Mutating a minibinder against a parabasalid Roadblock/LC7 protein

The target was a Roadblock/LC7 domain containing protein from Parabasalia, possibly just one domain of it. Its site combined an exposed strand edge with a largely hydrophobic helix face, bordered by charged residues.

Target sequence: MTEAEKILNDLSTKEGVIGTIAMTKEGVPIRTTFSADETNTFSALVAHFISRTHKALEEIPEAGELEIVRIRSKKNELIIAPYGEFIFIAVQNPFSNKKQ

The starting 94-residue binder: DEDEDSLEVEITAKKKKKKKKNKYIRFIIFIDENGKILFIYGYFDDPNSYKKYDKKKKKKAKKRLRKAKKKILKMAKDDLSLISILRKLFLLLK

The two are predicted to dock like this:
Amino acid sequence: MTEAEKILNDLSTKEGVIGTIAMTKEGVPIRTTFSADETNTFSALVAHFISRTHKALEEIPEAGELEIVRIRSKKNELIIAPYGEFIFIAVQNPFSNKKQ
Amino acid sequence: DEDEDSLEVEITAKKKKKKKKNKYIRFIIFIDENGKILFIYGYFDDPNSYKKYDKKKKKKAKKRLRKAKKKILKMAKDDLSLISILRKLFLLLK
Repeated sequence: MTEAEKILNDLSTKEGVIGTIAMTKEGVPIRTTFSADETNTFSALVAHFISRTHKALEEIPEAGELEIVRIRSKKNELIIAPYGEFIFIAVQNPFSNKKQ
Repeated sequence: DEDEDSLEVEITAKKKKKKKKNKYIRFIIFIDENGKILFIYGYFDDPNSYKKYDKKKKKKAKKRLRKAKKKILKMAKDDLSLISILRKLFLLLK
């Protein structure tokens, strides 16, 4: 079991998580719980957003390594964790029913 | 049709010069349905640690964070692909 799979398993067990994706920095999906269309949409948007975020942080002298990005709406939260050559994504709905 | 809808983006980075008091720099960015940045709020560590700062420490922190916010806004203003990405993220998560 790869380190990426261990991280995805940990994210998937958190309350309210409705899906997860592991991908490369370039946005190539490695593992996903979503459909192919959903995965392509999430991976492309997140990879581009993270790339722009890295560039913005380079302009900030105090800022070092990007740790986490959370994108929150009224209904959902997207949690993005860059780790090495990978990016991990979890989608969480705090008001959803249990996934069982 | 209500105008209260916004996307909240929280960005957390480690500080390059980690000190006992400050491990992170964070930005909270509010974005409207058109991908436009409405407001940027920044702080070091967690939100509650900011309340414990004395006046001198708050003033110094605000100055450094104001410079960082200006750079983020300048980059976002000129980045049409970022605006498109933010609009799509708004629709995807709404």

The binder's first strand paired with the target's strand around Glu67 to Arg72, while its second and third helices covered the target's helix from Thr41 to Ile60. All structures and binding effects described here were predicted by computer, not measured in a laboratory. Each design was made from, and compared with, the best design so far, and only improvements were carried forward.

1. I85V/L89F/L93T changed the binder's third helix, where Ile85 had touched target His48 and Phe49, Leu89 target Leu45 and Phe49, and Leu93 target Ile71, Leu78 and Ser73. This design was expected to be a stronger binder, and all three mutations were kept. Val85 met target Leu45, Phe89 reached target Phe42 and Val91, and Thr93 made little contact. The ring plausibly filled hydrophobic space better, though it was not tested alone.

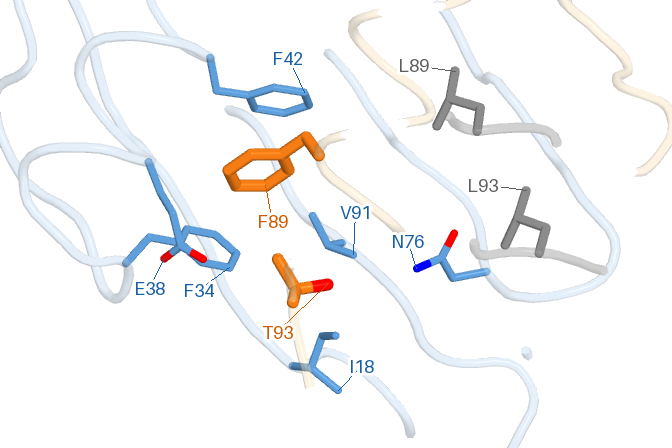
L89F and L93T near target Phe42, Asn76 and Val91, with old side chains gray, new ones orange and target residues blue. Here and below, any dashes link polar atoms that lie close in one sampled model; the text goes by what most predictions agree on, which may be fewer bonds.

2. In S6Q/A13T/F89L, Ser6 had grazed target Arg72 and Ser73, Ala13 had rested on target Leu57, and Phe89 on target Phe42 and Val91. A much weaker binder was expected. Leu89 touched only target Leu45. Thr13 added contacts, but nearby backbone hydrogen bonds to target Glu62 and Gly64 disappeared, so either mutation could have been costly.

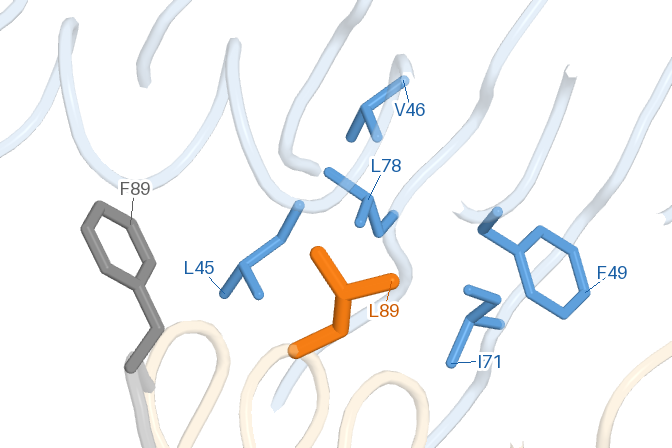
F89L beside target Leu45, Phe49 and Ile71.

3. D78K/F89L/F90Y replaced Phe89 along with Asp78 and Phe90, which had only brushed target Arg52 and Ser73, respectively. The design was expected to bind far more weakly. Lys78 made no lasting contact, Tyr90 leaned on target Ser73, and Leu89 again traded target Phe42 and Val91 for Leu45. The repeated result pointed toward the missing ring.

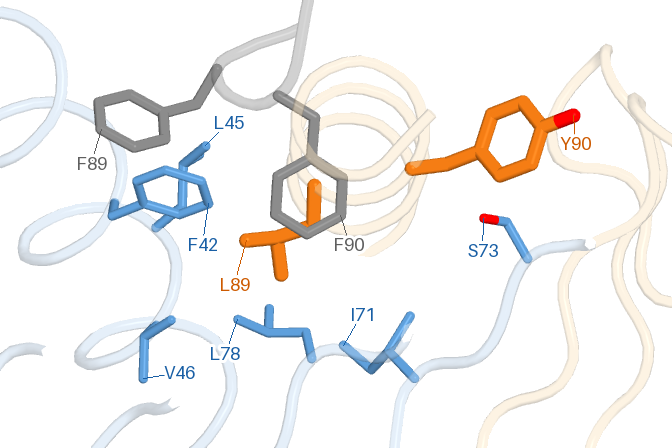
F89L and F90Y near target Phe42, Leu45 and Ser73.

4. D3P/L7I/K94N altered both ends of the binder. Asp3 had skimmed target Lys75, Leu7 had touched target Ser73, and Lys94 had no steady partner. The result was expected to be a stronger binder and became the best design so far. None of the new side chains made much contact, and although binder Phe90 settled against target Ser73, the contacts did not explain the gain.

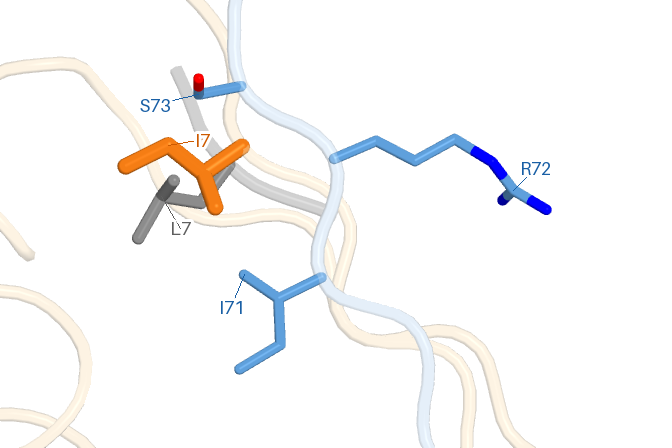
L7I beside target Ile71, Arg72 and Ser73.

5. E2V/A13T/Y24W changed the unengaged Glu2, Ala13 against target Leu57 and Ala63, and Tyr24 at the fringe of target Glu67. Binding was expected to be weaker than for design 4. Val2 and Trp24 found no partner, while Thr13 hydrogen-bonded to the backbone of target Ala63. Its branched side chain may have fitted poorly despite that bond.

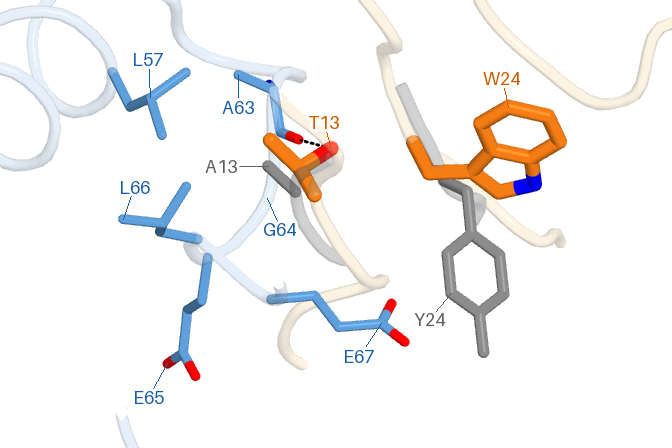
A13T and Y24W near target Leu57, Ala63 and Glu67.

6. A13T/I72L/M75K combined the Ala13 mutation with two in the second helix, where Ile72 had touched target Ile60, and Met75 target Phe49, Arg52, Thr53 and Ala56. This was expected to be a much weaker binder. It sat differently, with Leu72 off target Ile60 and Lys75 in a salt bridge with target Glu59. That charge pair probably could not replace methionine's broad packing.

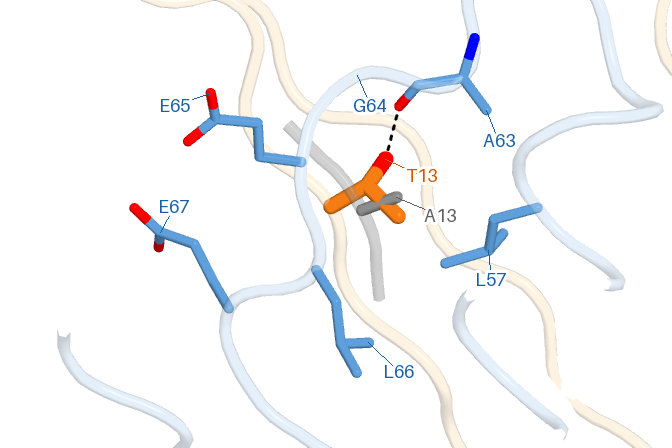
A13T among target Leu57, Ala63 and Glu65.

7. V9A/T12N/A68F involved Val9 against target Ile71, Thr12 paired with the backbone of target Glu67 and Ile68, and Ala68 against target Ile60. Expected binding fell sharply. Phe68 reached target Thr53 and Leu57, but the binder moved and lost its pairing with the target strand. Valine and threonine favor strands, so replacing both may have loosened that edge.

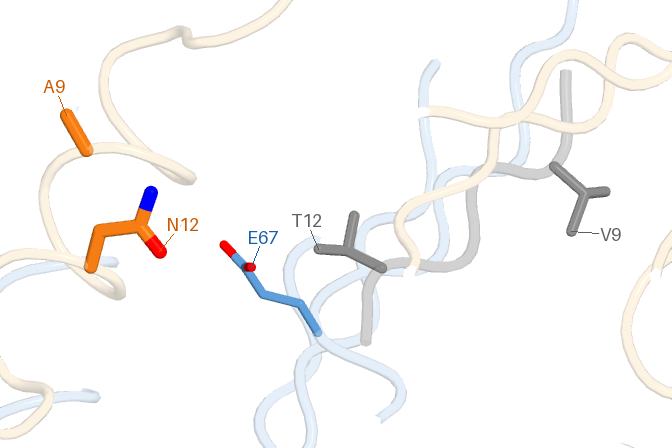
T12N and V9A, with target Glu67.

8. With S6D/I11L/D79K, the old Ser6 had been marginal, Ile11 had touched target Thr53, and Asp79 had a hydrogen bond to target His48 and a salt bridge to target Arg52. The design was expected to be a far weaker binder. Leu11 added target Val69, but Lys79 lost both polar links. Placing a positive charge against the arginine was the likeliest cost.

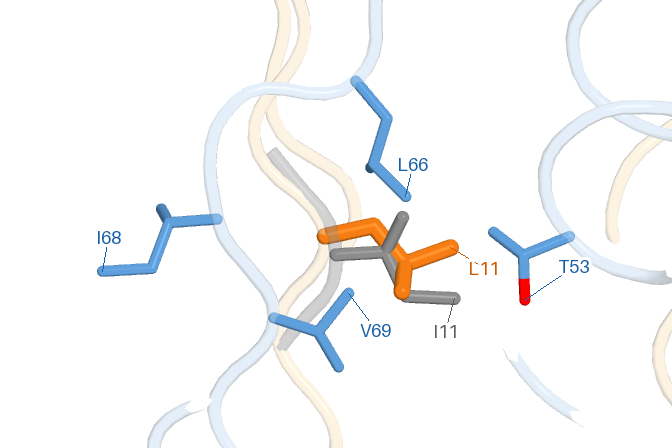
I11L near target Thr53 and Val69.

9. D1H/A13T/Y24W changed the free Asp1, plus Ala13 on target Leu57 and Ala63 and Tyr24 near target Glu67. Much weaker binding was expected. Thr13 touched target Leu57, Gly64 and Glu65, this time without its hydrogen bond, and His1 and Trp24 touched nothing steadily. The contacts did not clearly explain the steeper drop than in design 5.

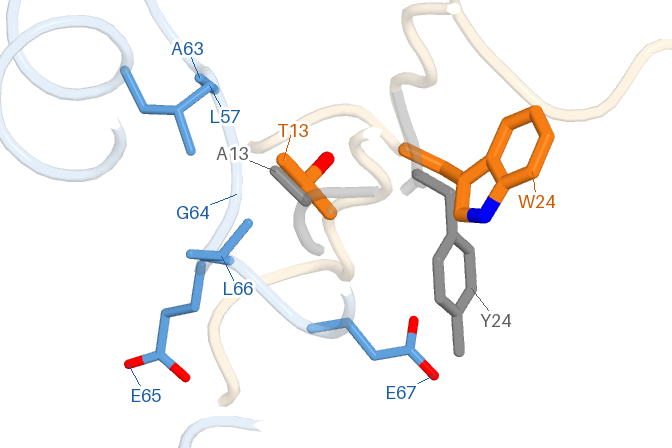
A13T and Y24W near target Leu57, Gly64 and Glu65.

10. R64N/A68V/D79Q replaced Arg64 and Asp79, salt-bridged to target Glu62 and Arg52 respectively, and Ala68 beside target Ile60. A far weaker binder was the expected result. The binder shifted, Asn64 lost contact, Val68 stayed on target Ile60, and Gln79 hydrogen-bonded to target Thr53. Neutral amides apparently could not substitute for the charge pairs.

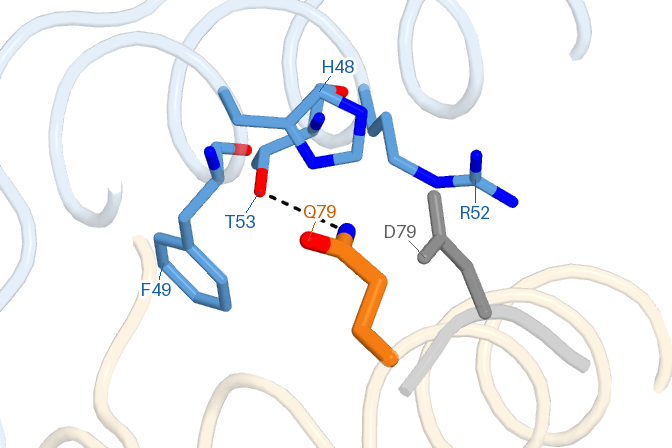
D79Q among target Phe49, Arg52 and Thr53.

11. Before K15L/I72R/L92Y, Lys15 had hydrogen-bonded to the backbone of target Pro61, Ile72 had covered target Ile60, and Leu92 had touched target Glu38 and Phe42. The mutant was expected to bind much more weakly. In an altered position, Leu15 met target Glu62, while Arg72 and Tyr92 of the binder lost contact. Giving up hydrophobic packing on both helices probably mattered.

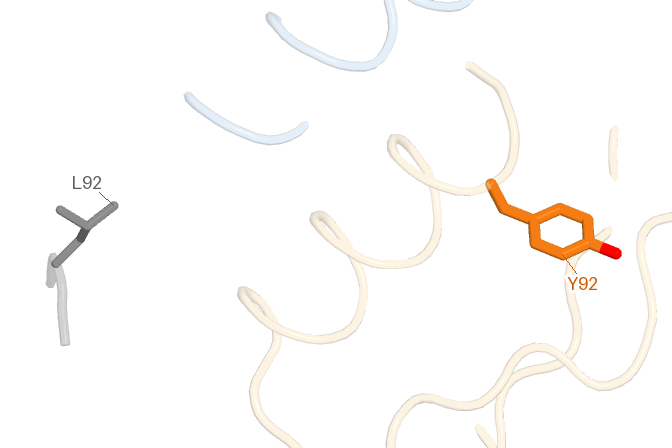
L92Y, with no target residue close enough to be drawn.

12. E8W/E10W/F27I replaced Glu8 and Glu10, both salt-bridged to target Arg72, and Phe27, which had grazed target Leu57 and Ile60. This design was expected to be a much weaker binder. The backbone pairing survived and Trp10 lay against target Arg70 and Arg72, but the salt bridges were gone, suggesting that this basic patch preferred acids.

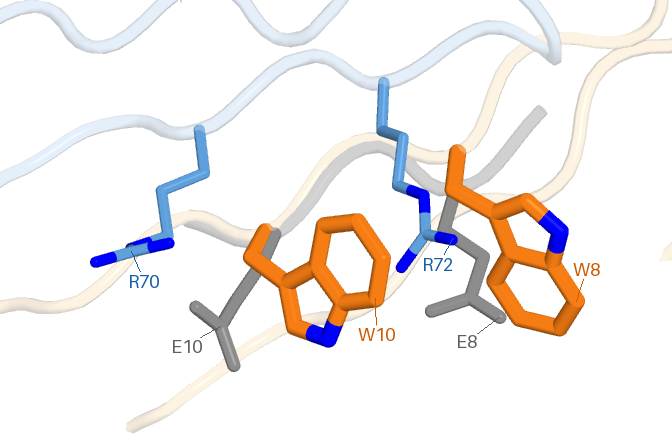
E10W and E8W beside target Arg70 and Arg72.

13. D5Y/A68F/M75N changed Asp5, loosely near target Lys74, Ala68 on target Ile60, and Met75, spanning target Phe49 to Ala56. Binding was expected to weaken greatly. Tyr5 made no contact, and Asn75 held only target Arg52. Phe68 touched target Ala56 and Ile60 while binder Lys71 and Ile72 lost the latter, so crowding may have compounded the loss of methionine.

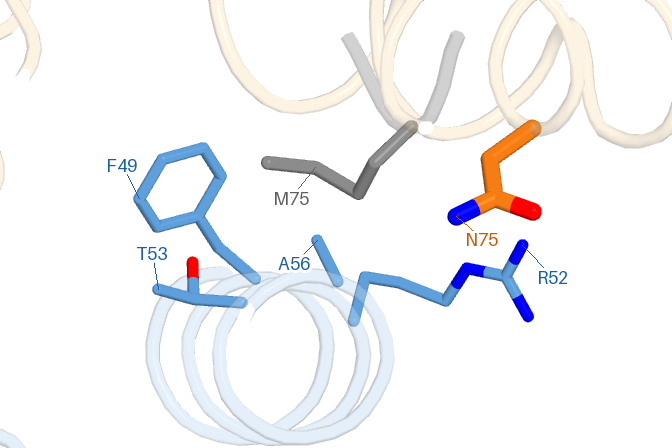
M75N near target Phe49, Arg52 and Ala56.

14. I25W/S81V/K88Y enlarged Ile25 on target Ala63, Ser81 on target Phe49, and Lys88 along target Thr41, Phe42 and Leu45. Expected binding was about the same, so design 4 stayed. The new residues added target Ile60, His48 and Glu38, respectively, but binder Phe89 lost target Phe42. Gains and losses may have cancelled.

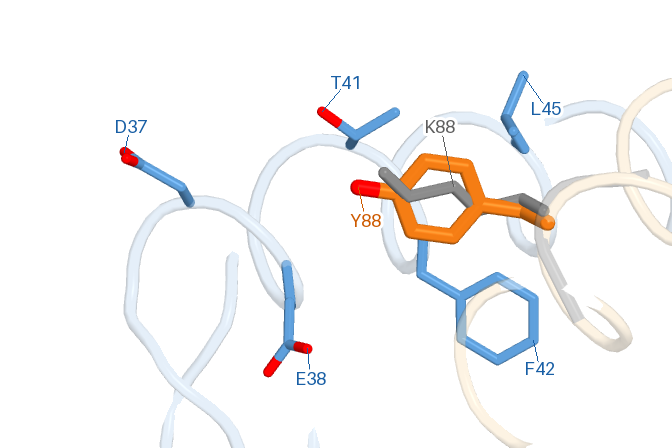
K88Y along target Glu38, Thr41, Phe42 and Leu45.

15. R66K/S81E/F89L replaced the unengaged Arg66, Ser81 on target Phe49, and Phe89, which in design 4 nestled among target Phe42, Ile71, Asn76, Glu77 and Leu78. The outcome was expected to be a far weaker binder. Glu81 left target Phe49, and Leu89 touched target Leu45, Phe49 and Ile71, again seeming too small for the ring's pocket.

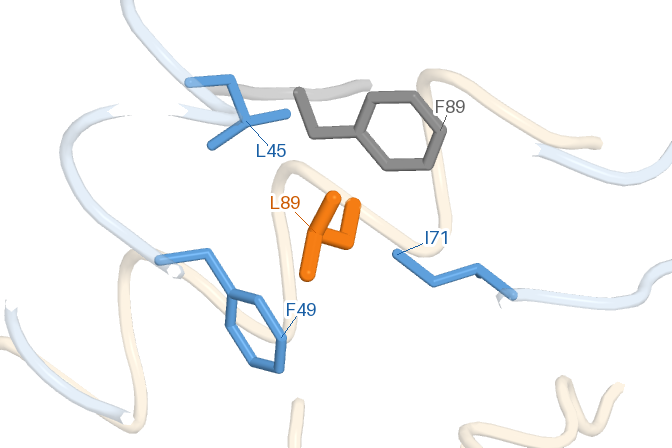
F89L against target Leu45, Phe49 and Ile71.

16. S81R/F89W/N94D again changed Ser81 on target Phe49 and Phe89 in its pocket, along with Asn94 near target Lys75. A weaker binder was expected. Arg81 made no steady contact. Trp89 kept target Phe42 but met Phe34, Glu38 and Val91 instead of Ile71 and Leu78, perhaps being too large to sit as phenylalanine had.

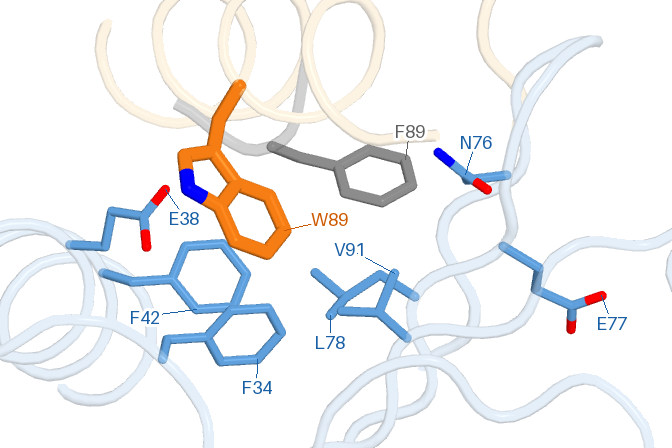
F89W among target Phe34, Glu38, Phe42 and Val91.

17. In K14R/R64K/T93L, Lys14 and Arg64 had formed salt bridges with target Glu67 and Glu62, respectively, and Thr93 had touched target Asn76. The design was expected to bind about equally well and was not adopted. Both bridges persisted, suggesting either basic residue could serve. Leu93 regained target Ile71 and Leu78 without net benefit.

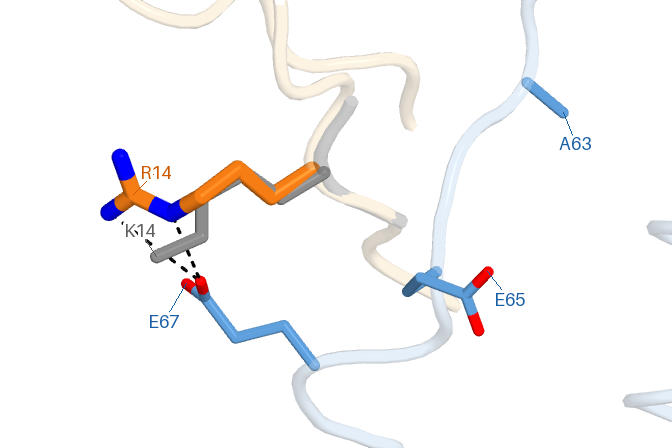
K14R near target Glu65 and Glu67.

18. E8K/R64K/F89I altered Glu8 and Arg64, bridged to target Arg72 and Glu62 respectively, and the pocket residue Phe89. It was expected to be a weaker binder. Lys8 brought like charge near target Arg72, Lys64 lost its bridge this time, and Ile89 touched only target Leu45 and Ile71. Repulsion and poorer filling may both have contributed.

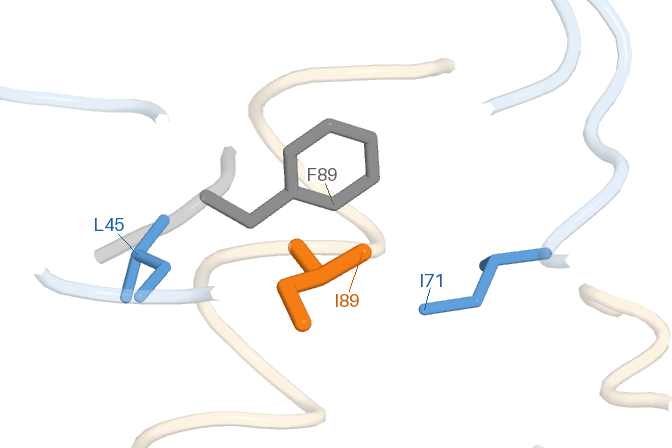
F89I beside target Leu45 and Ile71.

19. Y24V/F27A/L86F changed Tyr24 and Phe27, which had only skimmed the target, and Leu86, which lay against target Ile71. This design was expected to be a far weaker binder, and no reliable bound arrangement emerged. Shrinking two aromatic residues might have undermined the binder's fold, or Phe86 might have crowded the interface, but no dependable contacts could settle this.

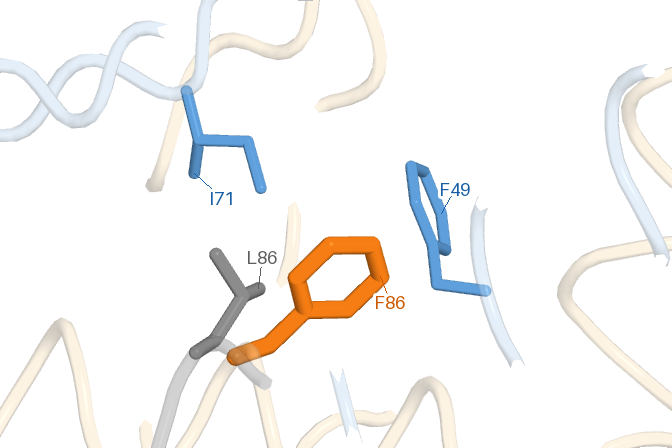
L86F near target Phe49 and Ile71.

Design 4 was the best overall, carrying D3P/L7I/I85V/L89F/L93T/K94N. It had a confidently modelled interface and was expected to be a much stronger binder than the start.

Final sequence: DEPEDSIEVEITAKKKKKKKKNKYIRFIIFIDENGKILFIYGYFDDPNSYKKYDKKKKKKAKKRLRKAKKKILKMAKDDLSLISVLRKFFLLTN

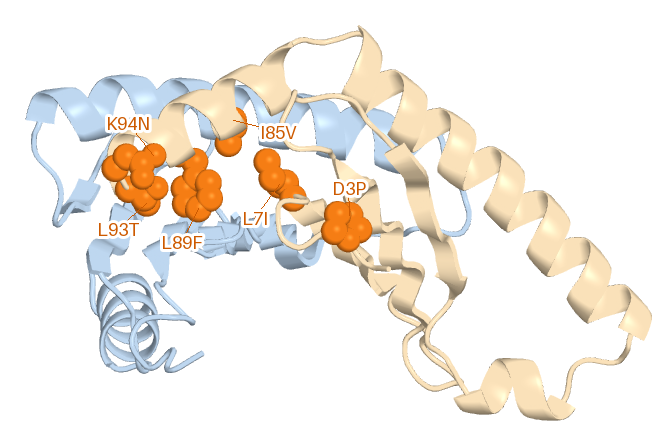
The final complex, with the target pale blue, the binder pale orange and side chains that differ from the start as orange spheres.

Because mutations came in groups, the preferences at individual positions remained inferences. The predictions favored a binder strand, residues 8 to 14, paired with the target's strand edge, with Val9 and Thr12 retained and a small alanine at 13. On the helices, they favored phenylalanine at 89 in the pocket by target Phe42, Ile71 and Leu78, methionine at 75 across target Phe49 to Ala56, Ala68 and Ile72 over target Ile60, and leucines at 86 and 92. Around this core they favored complementary charges: acids at binder 8 and 10 for target Arg72, an acid at 79 for target Arg52, and bases at 14 and 64 for target Glu67 and Glu62.

Binder positions 25, 88 and 93 appeared more tolerant. The predictions argued against reversing or neutralizing the paired charges, threonine at 13, larger residues at 68, polar or charged replacements at 72 and 75, charges at 81, and leucine, isoleucine or tryptophan at 89.